Point mutations in a minibinder against ribosomal protein uL29

The starting design was a helical minibinder of 85 residues, and its target was the large ribosomal subunit protein uL29 from Desulfovibrio.

Target sequence: MADKKKAISRETTAELRNLSVAELSEKLAQQRLDLLHARFQLATAQLEKVSELKAMRKQVARISTILKEKAREDIHAGS

Starting design: NDNETPEDAALFRSPADQAAMAEVYATARLFDRAVAMVKRILKRDPGTSSATLVRRVKKRYPKLILAEIKLIVKLVMGHEAAMAQ

A model of the two together, with the target as the first chain:
Amino acid sequence: MADKKKAISRETTAELRNLSVAELSEKLAQQRLDLLHARFQLATAQLEKVSELKAMRKQVARISTILKEKAREDIHAGS
Amino acid sequence: NDNETPEDAALFRSPADQAAMAEVYATARLFDRAVAMVKRILKRDPGTSSATLVRRVKKRYPKLILAEIKLIVKLVMGHEAAMAQ
């Protein structure tokens, strides 16, 4: 059962759209904290892969956009 | 080192997607400034409590969420303590 798939969450758009509004909101909050942690590691010369920051920033933006779209759909679908 | 996918390229075409990305960058800038602030405070006064640091950062950077500020303070205090040893 162990879902230890990743230290960095890189879900695809399709996977993100399968999540509920509540799940997306929690994931967004956690992804934002992970991004801040990675930025701190960069500032203290502890980050091994600087390119991960670009990917993490894009993932935060993607989750935010999908969450907004999903919240609108839930209202219309008779939440 | 660009790992852009076609989905990434499409993501940033709408005003909503551009606004989301701008918010991410704005938060990143505030985060960097808050880290520097906490480092400077601890350098001048290593006895400053975490509660005091959180309050001061929140006052200076009110747009940062409390959870983010607590993370900043936790990380910087741990790093500065390690460097002092």
């Amino acid at each position: 059962m162990a879902d230890k798939k990743k230290a960095i969450s890189r879900e695809t758009t399709a996977e993100l759209r399968n999540l509920s509004v509540a799940e997306l909101s929690e994931k967004l909050a956690q992804q934002r904290l992970d991004l801040l942690h990675a930025r701190f590691q960069l500032a203290t010369a502890q980050l091994e892969k600087v390119s991960e920051l670009k990917a993490m920033r894009k993932q935060v933006a993607r989750i935010s956009t999908i969450l907004k779209e999903k919240a609108r759909e839930d209202i219309h679908a008779g939440s | 080192n660009d790992n852009e996918t076609p989905e990434d390229a499409a993501l940033f075409r709408s005003p909503a997607d551009q606004a989301a990305m701008a918010e991410v960058y704005a938060t990143a800038r505030l985060f960097d400034r808050a880290v520097a602030m906490v480092k400077r405070i601890l350098k001048r006064d290593p006895g400053t409590s975490s509660a005091t640091l959180v309050r001061r950062v929140k006052k200076r950077y009110p747009k940062l969420i409390l959870a983010e500020i607590k993370l900043i303070v936790k990380l910087v205090m741990g790093h500065e303590a390690a460097m002092a040893q």

All structures and binding effects here were computed, and only experiments could confirm them.

The binder's helix 1 lay against target Lys58, Ala61 and Arg62. Helix 2 ran past target Ala61, Val60 and Arg57 to reach Leu36, Arg39 and Phe40, while helix 4 followed the target from Arg32 to Thr44. Each variant was made from the best design so far, the incumbent, and compared with it.

1. Val35Tyr enlarged a helix 2 residue that touched target Phe40. Modelled in complex with the target, the variant seemed no different as a binder. Tyrosine also met Phe40, but the binder's Val76 and His79 lost touch with that ring, suggesting a trade of contacts.

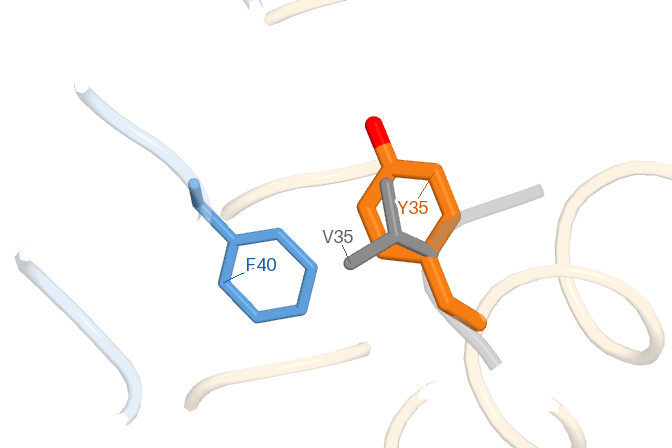
Val35Tyr beside target Phe40, with the old side chain gray, the new one orange and the target's residues blue. The close-ups each come from a single predicted structure, whose polar contacts are dashed; the text goes by what most predictions agree on, which may be fewer bonds.

2. Glu68Ser shortened a helix 4 residue that formed a salt bridge with target Arg32 and lay against Leu33 and Leu36. The binder was now predicted to bind far less readily. It could not be placed reliably, perhaps because serine offers neither glutamate's charge nor its reach.

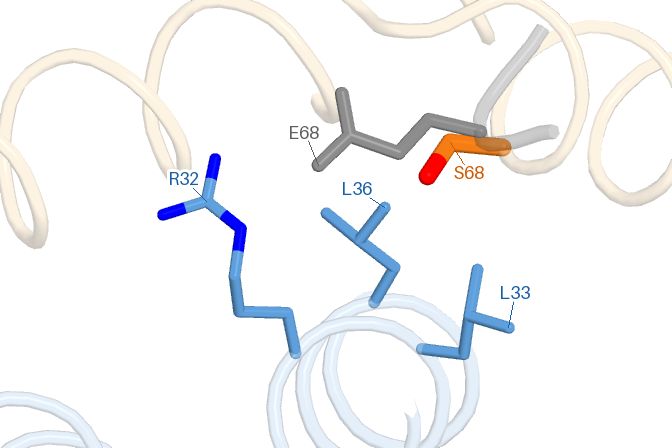
Glu68Ser laid onto the earlier design's pose, with target Arg32, Leu33 and Leu36.

3. Phe31Arg replaced a helix 2 ring that touched target Leu36, Arg39 and Phe40. The mutation made the design bind worse in the prediction. Its position on the target was uncertain, though a positive charge near target Arg32 and Arg39 would plausibly be repelled.

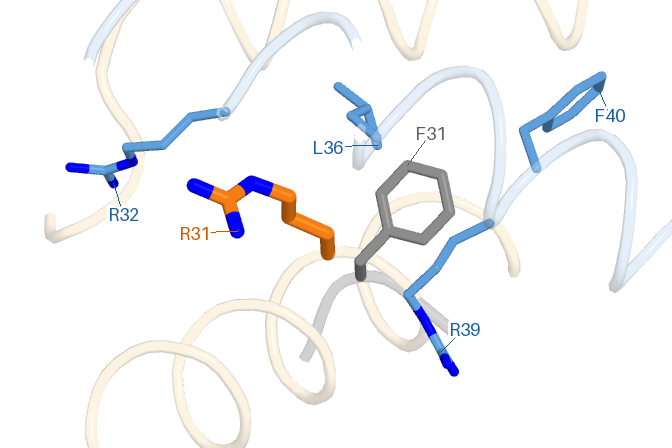
Phe31Arg with target Arg32, Leu36, Arg39 and Phe40.

4. Asp8Gln neutralized a helix 1 residue resting against target Lys58. It did not appreciably move predicted binding. Glutamine found no consistent partner, so the original contact probably contributed little.

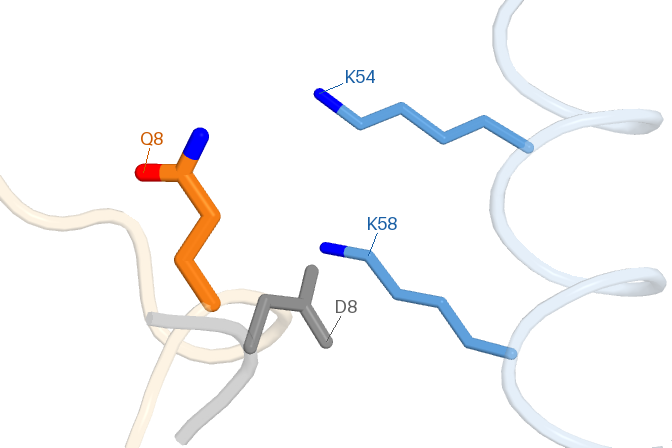
Asp8Gln near target Lys54 and Lys58, with the old binder laid onto the new pose.

5. Glu68Arg reversed the charge paired with target Arg32, beside Leu33 and Leu36. The computed effect on binding was strongly negative. No dependable arrangement emerged, and the likely cause was an attraction turned into a repulsion.

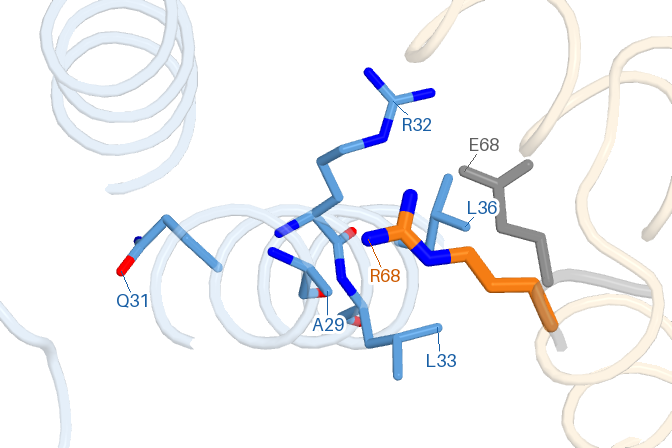
Glu68Arg laid onto the earlier design's pose, near target Arg32, Leu33 and Leu36.

6. Asp32Trp put a large ring in place of the helix 2 acid paired with target Arg39. In the modelled complex, this variant appeared about as good a binder as the incumbent. Tryptophan reached target Ala43, which may have offset the lost salt bridge, unless that bridge was worth little anyway.

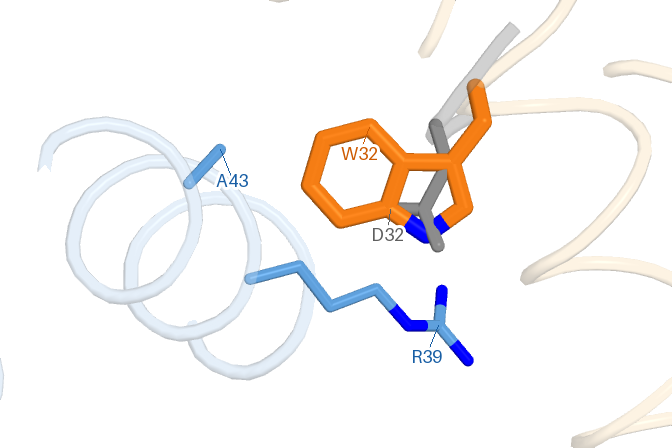
Asp32Trp with target Arg39 and Ala43.

7. Ala28Trp added bulk where helix 2 touched target Arg39. The binder was expected to bind much as before. Tryptophan spread across target Leu35, Arg39 and Arg57, so there seemed to be room here, but the contacts did not explain why filling it brought no gain.

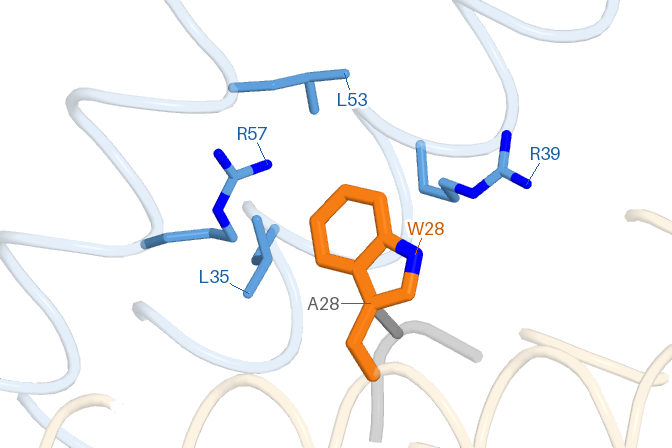
Ala28Trp among target Leu35, Arg39, Leu53 and Arg57.

8. Tyr25Phe removed the hydroxyl from a helix 2 ring lying against target Arg57. The design bound no differently in the prediction. Phenylalanine kept the Arg57 contact, implying that the hydroxyl was dispensable, and the starting design remained the incumbent.

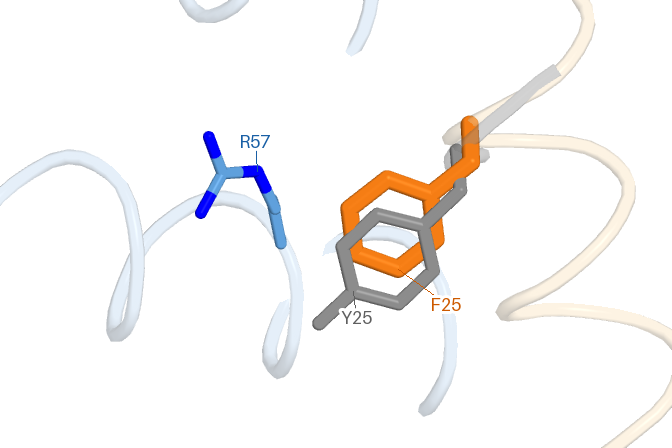
Tyr25Phe beside target Arg57.

9. Phe31His put a smaller, more polar ring at the position touching target Leu36, Arg39 and Phe40. It improved predicted binding, and this variant became the incumbent. Histidine kept only the Leu36 contact. Elsewhere, binder Ala67 met target Leu33, while binder Glu4 and Phe12 left target Lys58 and Ala61, respectively. These contacts did not readily explain the gain, although a polar, largely uncharged residue may suit a site bordered by arginines.

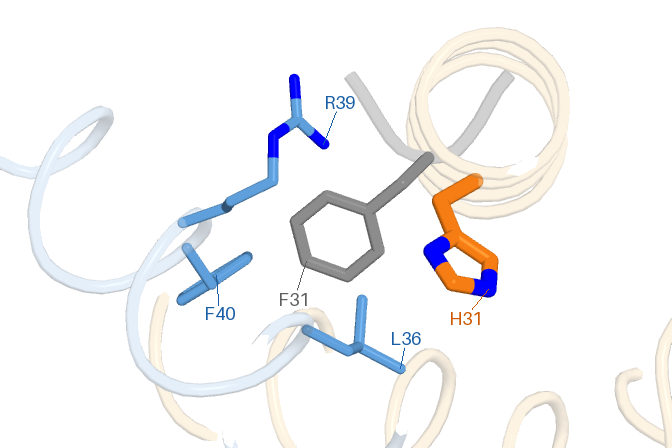
Phe31His with target Leu36, Arg39 and Phe40.

10. Glu68Arg was tried again, now alongside His31, in a design where the glutamate touched only target Leu33. The effect on predicted binding was severely negative, and the binder had no reliable placement. Even with no modelled salt bridge to lose, a positive charge near target Arg32 seemed poorly tolerated.

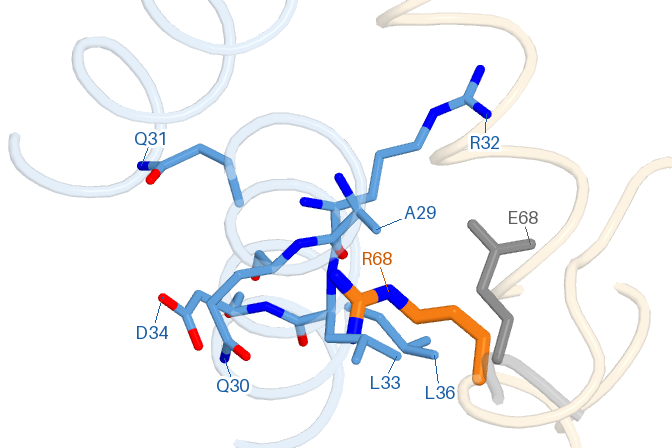
Glu68Arg laid onto the earlier design's pose, with target residues including Arg32, Leu33, Asp34 and Leu36.

11. Leu75Met altered a helix 4 residue lying against target His37 and Phe40. As modelled, the variant seemed neither a stronger nor a weaker binder. Methionine kept only Phe40, which binder Val35 and Ile72 now touched and His79 left. Hydrophobic packing around that ring was apparently adaptable.

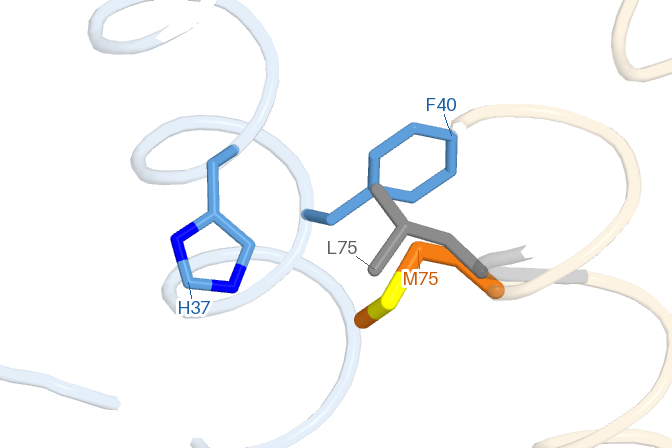
Leu75Met with target His37 and Phe40.

12. Ile65Pro changed a residue in the loop before helix 4 that had no consistent target contact. The binder was now predicted to bind more readily, and Pro65 was carried forward with His31. Proline only grazed target Arg32, so direct contact was an unlikely explanation. Its ring restricts the backbone and may have steadied the approach to helix 4.

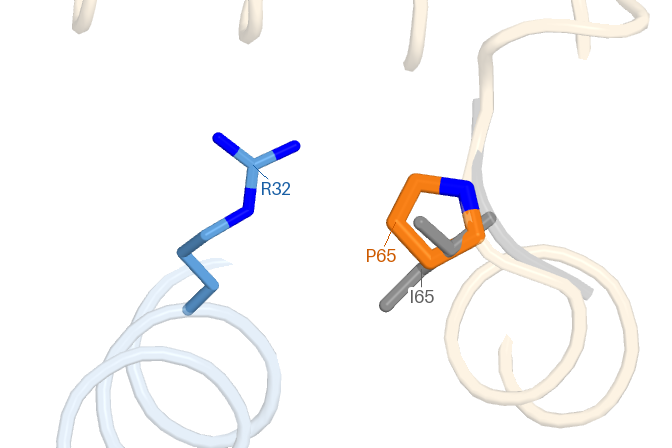
Ile65Pro near target Arg32.

13. His31Gln exchanged the ring touching target Leu36 for a flexible amide. The design was computed to bind about equally well, so His31 stayed. Glutamine kept the Leu36 contact and hydrogen-bonded to target Arg39, which suggested that a neutral polar side chain could serve here without a ring.

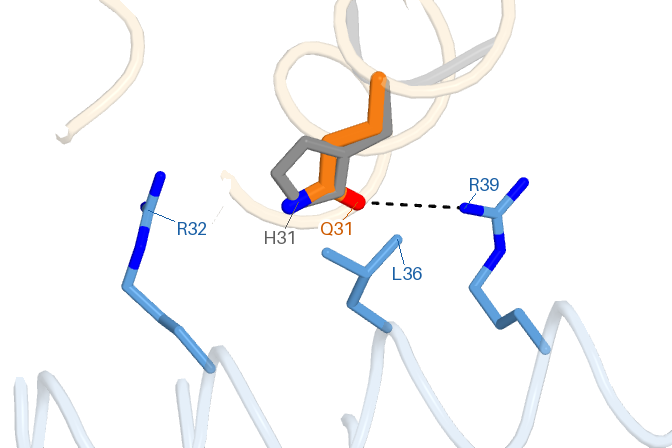
His31Gln with target Arg32, Leu36 and Arg39.

14. Leu71Lys introduced a charge where helix 4 nestled against target Leu33 and Leu36. It greatly impaired predicted binding. The complex could not be modelled with confidence, probably because burying a charged amine against leucines strips away its water without compensation.

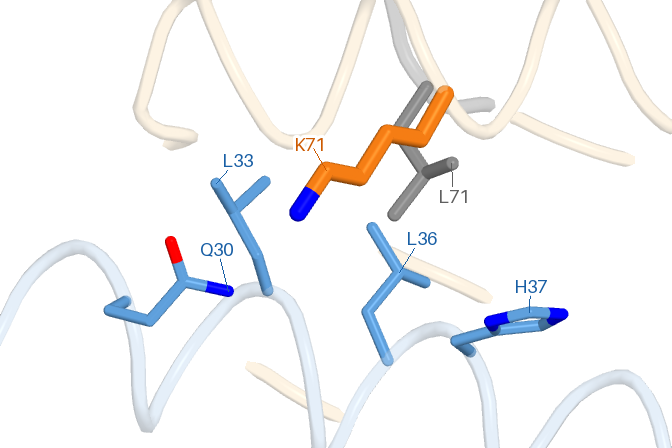
Leu71Lys laid onto the earlier design's pose, with target Gln30, Leu33, Leu36 and His37.

15. Ile72Asn made the next helix 4 residue, which touched target Leu36, polar. The computed effect on binding was neutral. Asparagine only brushed Leu36, and binder Ala67 lost target Leu33, so both contacts appeared secondary.

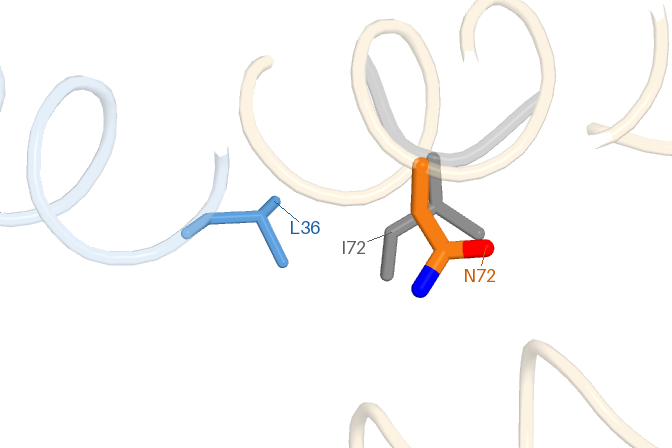
Ile72Asn beside target Leu36.

16. Glu68Asp shortened the acid, which in this incumbent lay against target Arg32 and Leu33 and formed a salt bridge with the former. The modelled variant was seemingly a weaker binder. Aspartate lost the bridge and only skimmed target Leu33 and Leu36, suggesting that reach mattered as well as charge.

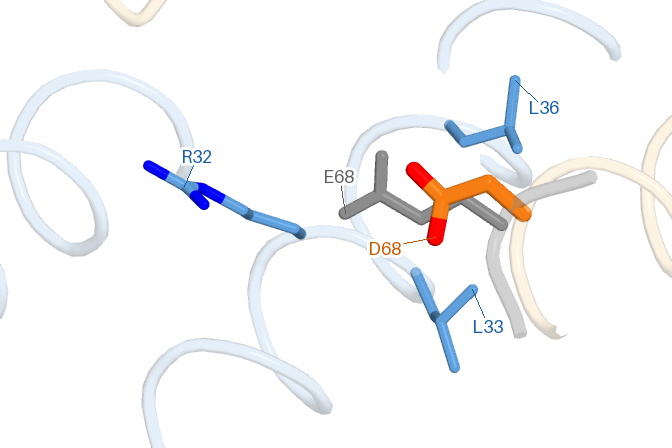
Glu68Asp with target Arg32, Leu33 and Leu36.

17. Asp17Phe replaced a helix 2 acid that formed a salt bridge with target Arg62. The binder was now expected to bind more readily, and the variant became the incumbent. The ring lay against target Lys58, Ala61 and Arg62. In helix 1, Glu7 gained contact with target Thr13, Asp8 hydrogen-bonded to it, and Leu11 reached target Thr65. Covering the alanine and the hydrocarbon stems of the basic residues, together with these helix 1 contacts, probably outweighed the lost bridge.

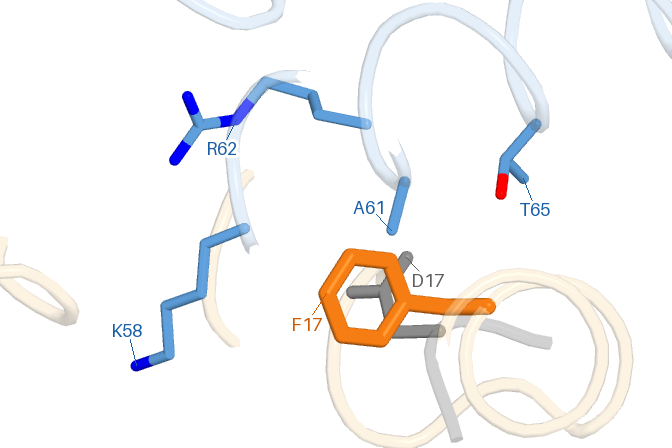
Asp17Phe with target Lys58, Ala61, Arg62 and Thr65.

18. Tyr25Gln removed the ring resting on target Arg57. The design bound no differently in the prediction, and Tyr25 was kept. Glutamine scarcely reached Arg57, while binder Met21 gained target Lys58, so an aromatic residue seemed unnecessary here.

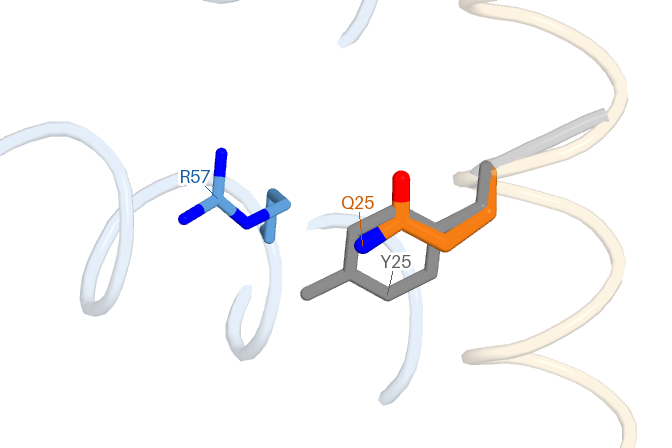
Tyr25Gln beside target Arg57.

The best design overall was Asp17Phe/Phe31His/Ile65Pro. It was predicted to bind far better than the start, with a confidently modelled interface.

Final design: NDNETPEDAALFRSPAFQAAMAEVYATARLHDRAVAMVKRILKRDPGTSSATLVRRVKKRYPKLPLAEIKLIVKLVMGHEAAMAQ

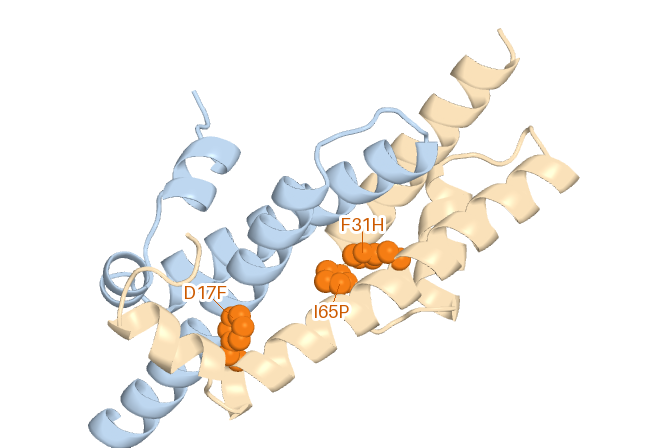
The whole final complex, with the target pale blue, the binder pale orange and the Asp17Phe/Phe31His/Ile65Pro side chains as orange spheres.

The predictions favored a binder anchored by helix 4 on target Arg32, Leu33 and Leu36, with glutamate's charge and length at binder position 68 and a hydrophobic leucine at 71. They also favored phenylalanine at 17, over target Lys58, Ala61 and Arg62, histidine or glutamine at 31, beside target Leu36, and proline at loop position 65. Binder positions 8, 25, 28, 32, 35, 72 and 75 tolerated the mutations tried, and extra bulk at 28, 32 or 35 brought no predicted benefit. The changes to avoid were a shorter side chain at 68 and a positive charge at 31, 68 or 71.